# Side-chain replacements in a minibinder against a molybdopterin synthase subunit

The target is the sulfur carrier subunit of molybdopterin synthase from an unclassified member of the Acidobacteriota.

Target sequence: MAPVSQTVRVKVLFFGRLKDVLGHSEEFLDLADASTIEELFALYAARIPELAKYRSSVVASRNEEFASWDTPLRSGDEVAFLPPVSGG

The binder is a helical miniprotein of 89 residues.

Starting sequence: NEEELKNLSPEERERLKRWQLRVGRKLGIQLVSPMQNEKSEEAKNMLKELFGFSDKEIDSLFKKYPHPKDSDVKRIAGQVAVKFLMINL

A model of the two together, with the target as the first chain:
């Protein structure tokens, strides 16, 4: 009986071509406490394998600042994933 | 682009637009700081790759603001925000 490690609720936005792959531009997601940006992206890549191809070229931001993939998330964080524009 | 927005209310669409402009401006501020120091080439590459600036647009930007002051930073960030919005339409 220790649900003290609560979920954190984050807003996730995909920009550019990632919106096309996901089929929408934003959603809210509940994550395990201390989840990182990398773990967040991995949840999406597990659902939509095409996203995994973008992992090495995508830049992440948290709360309107560029962020490293190992950045831990907190409730209320806004995470955005930005692909390169030229893409192809 | 219109396909990704088809299920949004007008309020939701306007909120997303404001959010895109805010993100673009804040990230633009972070890129302009390297323009003032030895990391200017990295900033140019990110402006091209993430925000869609052409080489010509970047050359013009650096020519117009060779030594940007704080007020110039805000003005440049506004241009980055507009680019960010345009690539997400």
């Amino acid at each position: 009986m220790a649900p003290v490690s609560q979920t954190v609720r984050v807003k996730v936005l995909f920009f550019g071509r990632l919106k096309d792959v996901l089929g929408h531009s934003e959603e809210f997601l509940d994550l395990a406490d201390a989840s990182t940006i990398e773990e967040l992206f991995a949840l999406y890549a597990a659902r939509i394998p095409e996203l995994a191809k973008y992992r090495s070229s995508v830049v992440a931001s948290r709360n309107e600042e560029f962020a490293s993939w190992d950045t831990p998330l907190r409730s209320g964080d806004e995470v955005a994933f930005l692909p390169p524009v030229s893409g192809g | 682009n219109e396909e990704e927005l088809k299920n949004l209310s007008p309020e939701e669409r306007e909120r997303l637009k404001r959010w895109q402009l805010r993100v673009g401006r804040k990230l633009g501020i972070q890129l302009v700081s390297p323009m003032q120091n030895e990391k200017s080439e990295e900033a140019k590459n990110m402006l091209k790759e993430l925000f869609g600036f052409s080489d010509k647009e970047i050359d013009s930007l650096f020519k117009k603001y060779p030594h940007p002051k704080d007020s110039d930073v805000k003005r440049i960030a506004g241009q980055v925000a507009v680019k960010f919005l345009m690539i997400n339409l």

The site spans strands and loops of the target. It offers nonpolar side chains, including L13, F15, V59, F66 and L82, alongside the charged K19, E64, E65 and E78. All structures and outcomes described here come from computation, and none from experiment.

Each mutant is made from, and compared with, the best design so far, initially the starting sequence. Replacements always refer to the binder.

## K26N/L27K

Binder K26 lies against target E64, while its neighbor L27 touches target E65, F66 and L82. The predicted verdict on K26N/L27K is a loss. The mutant cannot be placed reliably on the target, so its contacts are unknown. A charge beside target F66 and L82 may be costly, but the two replacements cannot be judged separately.

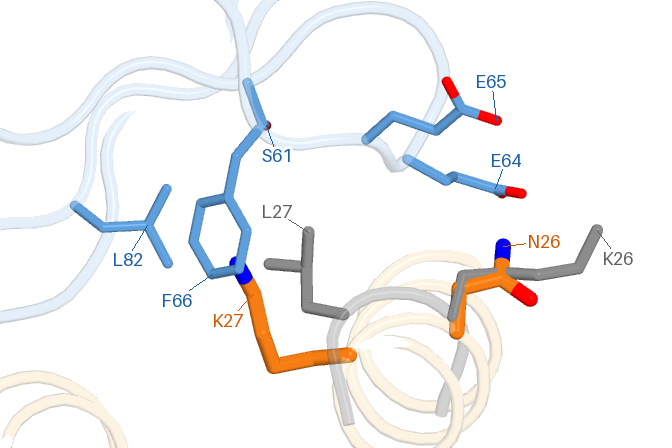
L27K and K26N overlaid on the earlier pose near target S61, E64, E65, F66 and L82, with old side chains gray, new ones orange and target residues blue. Only one of the repeated predictions is pictured each time, with dashes for its possible hydrogen bonds; the description keeps to bonds found in a majority of the models.

## R15E/K26Y

Binder R15 has no steady partner on the target, and K26 rests on target E64. R15E/K26Y is predicted to weaken binding. No dependable model of the complex emerges. Both replacements remove positive charge, which may suit the acidic part of the site poorly.

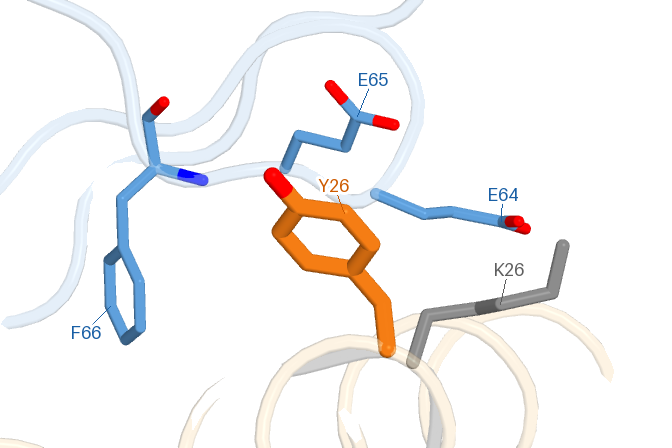
K26Y overlaid on the earlier pose, with target E64, E65 and F66.

## E4N

Binder E4 sits in a loop near the N-terminus, without lasting target contact. The computed outcome of E4N is essentially no change, and it is not kept. The asparagine just grazes target G23, and elsewhere binder I87 meets target V85. Position 4 is probably too peripheral to matter much.

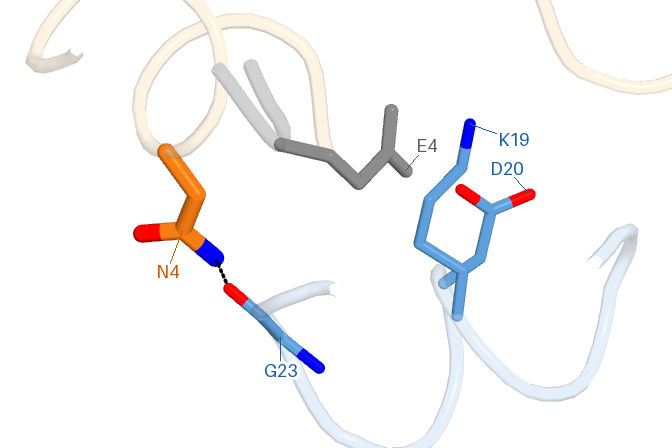
E4N with target K19, D20 and G23.

## L31N

Binder L31, in the first helix, leans on target F66. Versus the best design so far, L31N is predicted to bind worse. Its bound position is uncertain. Asparagine is close to leucine in size but polar, so the likely cost is the loss of a nonpolar partner for the aromatic ring.

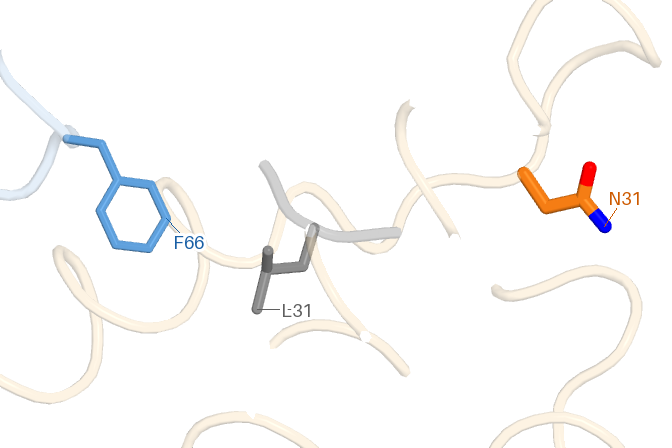
L31N overlaid on the earlier pose, beside target F66.

## L27Q/F84Y

Binder L27 touches target E65, F66 and L82, and binder F84, in the fourth helix, touches target F15 and L82. If L27Q/F84Y is introduced, binding is expected to suffer. The new contacts cannot be established. Each replacement brings a polar group to a largely nonpolar patch, where it may shed water without gaining a hydrogen bond.

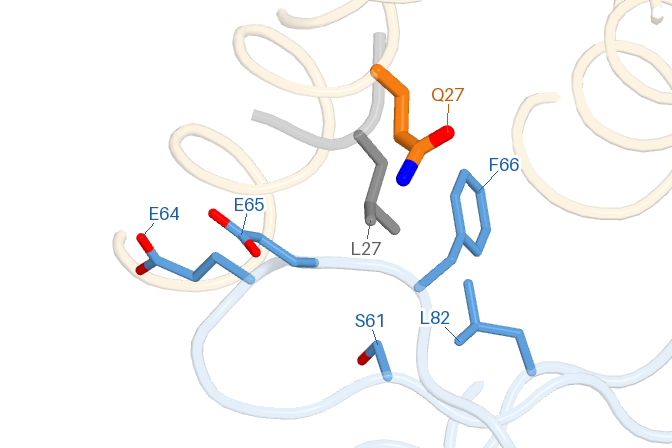
L27Q overlaid on the earlier pose, with target S61, E64, E65, F66 and L82.

## Q20Y/Q30K

Binder Q20 contacts target F15. Binder Q30 lies along target E65 and F66 and hydrogen-bonds to the latter's backbone. Weaker binding is computed for Q20Y/Q30K, with no trustworthy bound arrangement. Tyrosine might crowd its surroundings, or lysine might fail to reproduce the glutamine's hydrogen bond.

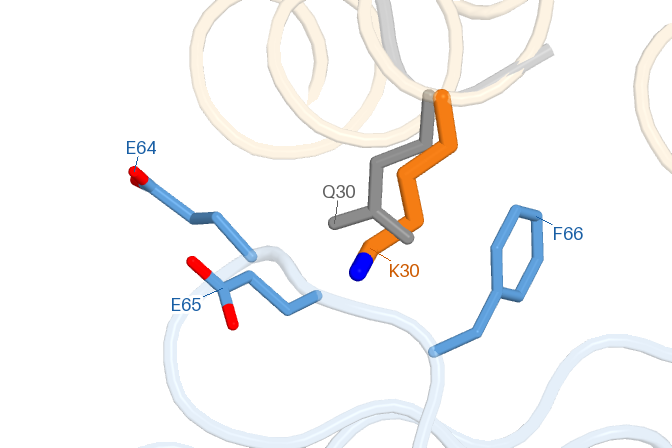
Q30K overlaid on the earlier pose, with target E64, E65 and F66.

## L16S/R22M/F84Y

Binder L16 brushes target L13, S25 and E26, binder R22 forms salt bridges with target E64 and E78, and binder F84 meets target F15 and L82. L16S/R22M/F84Y comes out as a predicted loss, and its placement is unclear. Methionine cannot form salt bridges, a plausible cause, although the other replacements may contribute.

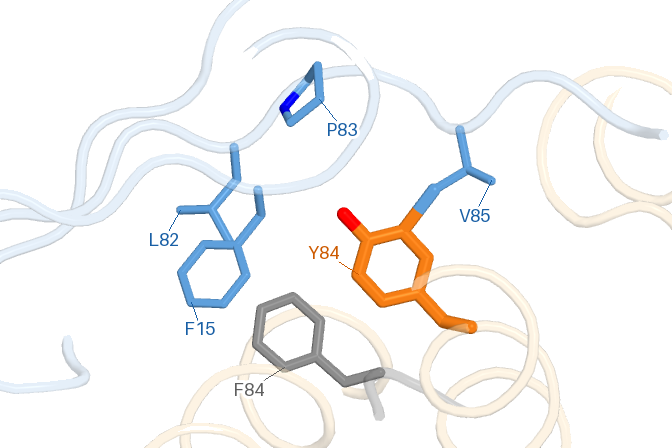
F84Y with target F15, L82, P83 and V85.

## R22G

Here binder R22, the partner of target E64 and E78, is replaced alone. R22G weakens the modelled binding. Even without a reliable structure, this points to a useful arginine. Glycine gives up the charge pairing and also tends to destabilize helices, and either effect could be responsible.

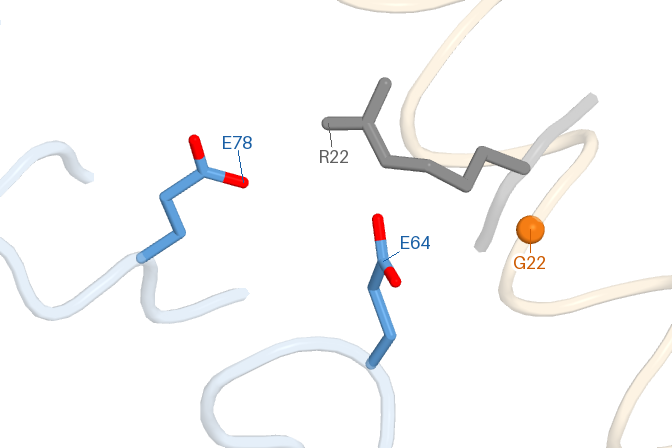
R22G overlaid on the earlier pose, with target E64 and E78.

## L16A/L27Q/K48H

Binder L16 only skims target L13, S25 and E26, as binder K48 does target V85, whereas binder L27 sits against target E65, F66 and L82. The predicted outcome of L16A/L27Q/K48H is a loss, with the contacts unresolved. L27Q is the natural suspect because it alters the most engaged residue, but it is not tested alone.

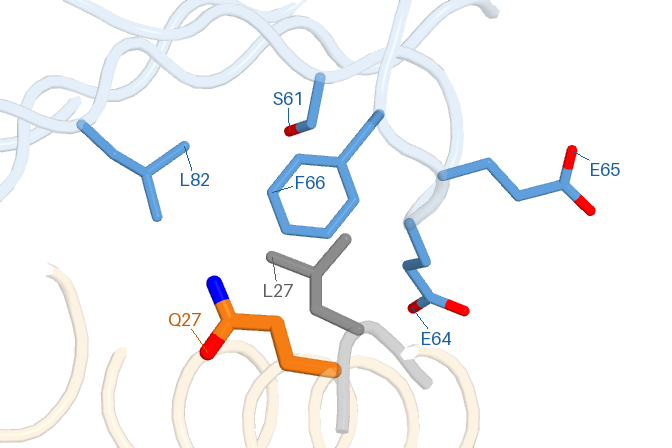
L27Q overlaid on the earlier pose, among target S61, E64, E65, F66 and L82.

## W19E

Binder W19, in the first helix, covers target L13, F15 and E78 and hydrogen-bonds to that glutamate. Versus the best design so far, still the starting sequence, W19E is predicted to bind far better, and it is carried forward.

The new glutamate forms a salt bridge with target K11 and still touches target L13. Binder V23 now reaches target F15, and binder L27 reaches target E64. The gain comes despite like charges drawing close: binder E19 to target E26 and E78, and binder R22 to target K11. The salt bridge may help, and removing the bulky indole may let the helix settle more snugly.

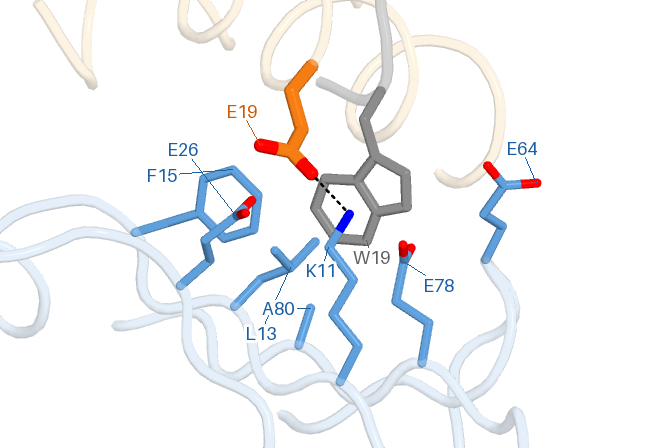
W19E with target K11, L13, F15, E26 and E78.

## K26Q/F84W

Binder K26 still contacts target E64, and binder F84 contacts target F15 and L82. If K26Q/F84W is introduced, a large impairment of binding is expected. The modelling settles on no convincing complex. Tryptophan may be too large for the phenylalanine's space, and glutamine removes a positive charge beside an acidic residue.

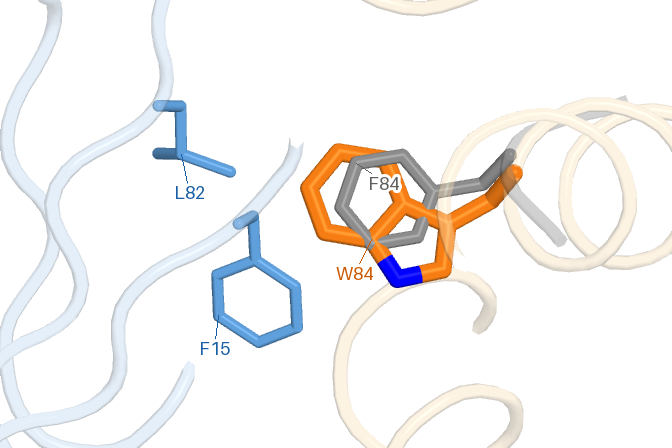
F84W with target F15 and L82.

## L27V/L50V/F84D

Binder L27, L50 and F84 all converge on target L82. The two leucines also share target F66, while the phenylalanine touches target F15. Much weaker binding is computed for L27V/L50V/F84D, with no well-defined fit. Shorter valines could leave gaps and are less suited to helices, while aspartate would put a charge against nonpolar surface.

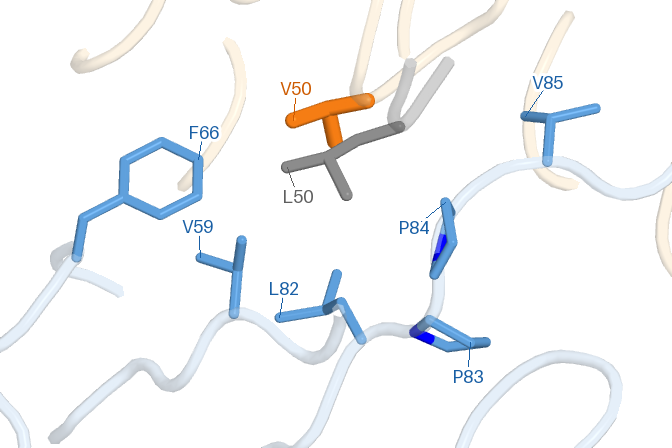
L50V overlaid on the earlier pose, with target V59, F66, L82, P83, P84 and V85.

## E19R/M46Q/F84K

Binder E19 pairs with target K11, binder M46 in the second helix touches target F66, and binder F84 rests on target F15 and L82. The predicted verdict on E19R/M46Q/F84K is a large loss. The contacts are uncertain, but arginine could repel target K11, and the other replacements trade nonpolar side chains for polar or charged ones.

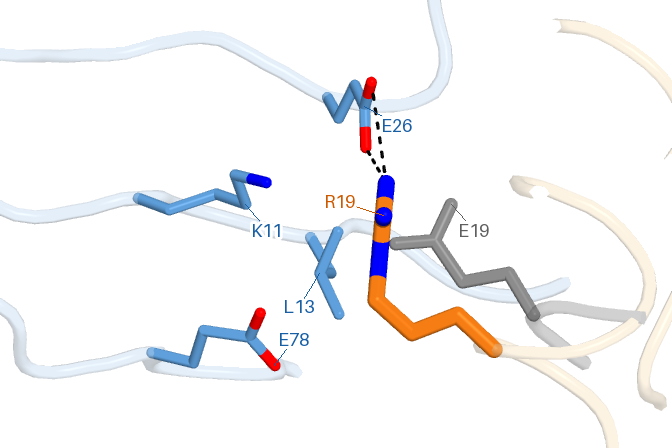
E19R with target K11, L13, E26 and E78.

## E19L/M46L

Binder E19 bridges to target K11 but lies near the acidic target E26 and E78, and binder M46 contacts target F66. E19L/M46L strengthens predicted binding, and both replacements are kept.

Binder L19 touches target L13, and binder L46 maintains the contact with target F66. The salt bridge thus appears dispensable. Leucine at 19 may avoid both the repulsion felt by glutamate and the bulk of tryptophan, although M46L could share the credit.

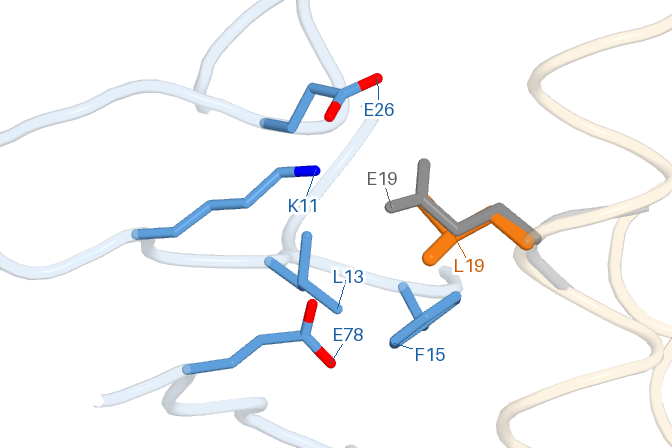
E19L with target K11, L13, F15, E26 and E78.

## L16E/P34R/L50H

Binder L16 is in marginal contact with target S25, binder P34 has no steady partner, and binder L50 touches target V59, F66 and L82. Tighter binding is computed for L16E/P34R/L50H, which becomes the best design so far.

Binder E16 forms a salt bridge with target K19 and a hydrogen bond with target S25, while binder R34 lies on target F66. Binder H50 fits against target V58, V59 and P84 and hydrogen-bonds to the target backbone at L82 and P83. Elsewhere, binder L19, L46 and F51 gain contacts with target F15, V59 and L82, respectively. Binder Q30 loses its backbone hydrogen bond, and binder R22 no longer presses on target E64, though their salt bridge remains.

The polar groups at 16 and 50 probably help because they find partners, and removing proline may ease the first helix. No replacement can be credited alone.

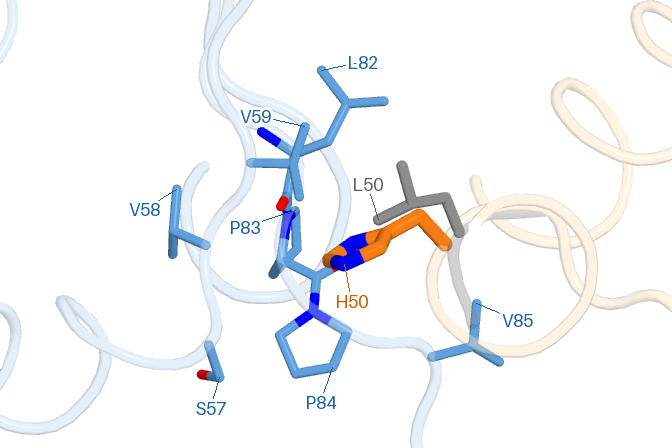
L50H with target S57, V58, V59, L82, P83, P84 and V85.

## R34Y

Binder R34 rests against target F66. The predicted outcome of R34Y is about the same binding, so arginine stays. Tyrosine touches the same ring, and binder Q30 regains its hydrogen bond to the target F66 backbone. This suggests that position 34 does not depend on a positive charge.

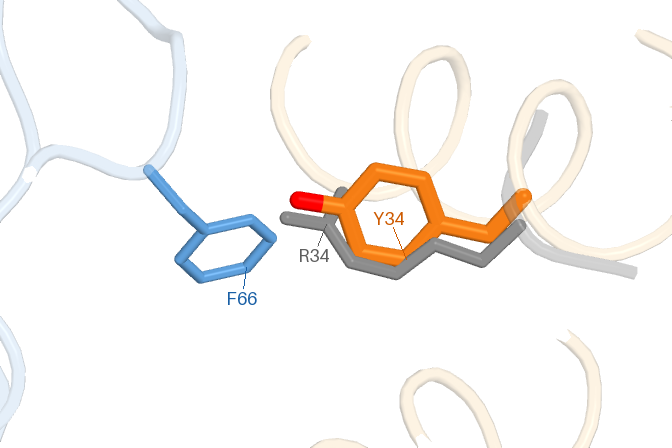
R34Y beside target F66.

## L19E/V23Y/K26R

Binder L19 touches target L13 and F15, binder V23 touches target F15, and binder K26 touches target E64. Versus the best design so far, L19E/V23Y/K26R is predicted to bind far worse and is set aside.

Binder E19 again pairs with target K11, close to the like charge of target E26. Binder Y23 spreads over target L13, F15, E64, E78 and A80, hydrogen-bonding to target S61 and the E64 backbone, and binder R26 forms a salt bridge with target E64. However, binder R22 loses its bridge to target E78, and binder Q20 and F51 lose contact with target F15 and L82, respectively. The large tyrosine may displace its neighbors, though its effect is not isolated. New contacts need not compensate for those they disturb.

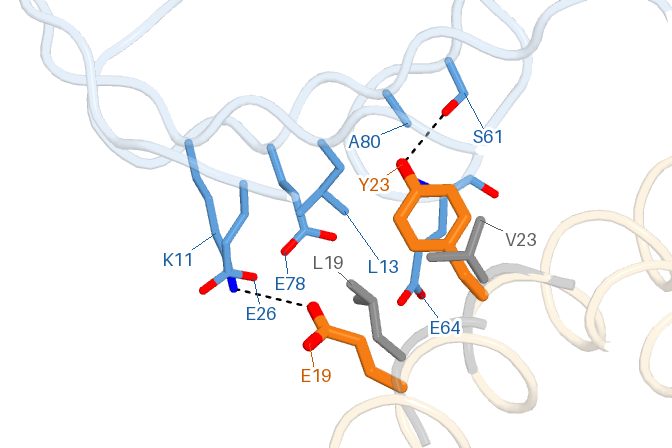
V23Y and L19E with target K11, L13, E26, S61, E64, E78 and A80.

## What this target wants from a binder

The best design overall carries L16E/W19L/P34R/M46L/L50H. It is predicted to bind far better than the start, and its interface is modelled with confidence.

Final sequence: NEEELKNLSPEEREREKRLQLRVGRKLGIQLVSRMQNEKSEEAKNLLKEHFGFSDKEIDSLFKKYPHPKDSDVKRIAGQVAVKFLMINL

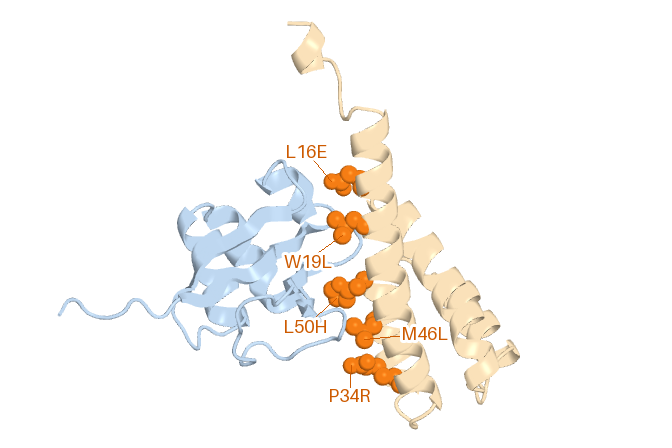
The final complex, with the target pale blue, the binder pale orange and side chains that differ from the start as orange spheres.

The predictions favor a nonpolar center, with binder leucines at 27, 31 and 46 around target F66, and binder F84 against target F15 and L82. Moderately sized side chains, binder L19 and V23, suit the surface around target L13 and F15.

Around that center, they favor polar residues with specific partners: binder R22 for target E64 and E78, binder E16 for target K19 and S25, and binder H50 for the target backbone at L82 and P83. Binder E49 and N88 add hydrogen bonds to the target backbone but are untested. Binder position 34 accepts arginine or tyrosine.

The predictions disfavor tryptophan at binder position 19, glycine at 22 and asparagine at 31. Polar replacements at 27, tyrosine at 23 and each replacement tried at 84 also look best avoided, although that evidence comes only from mutants carrying several changes.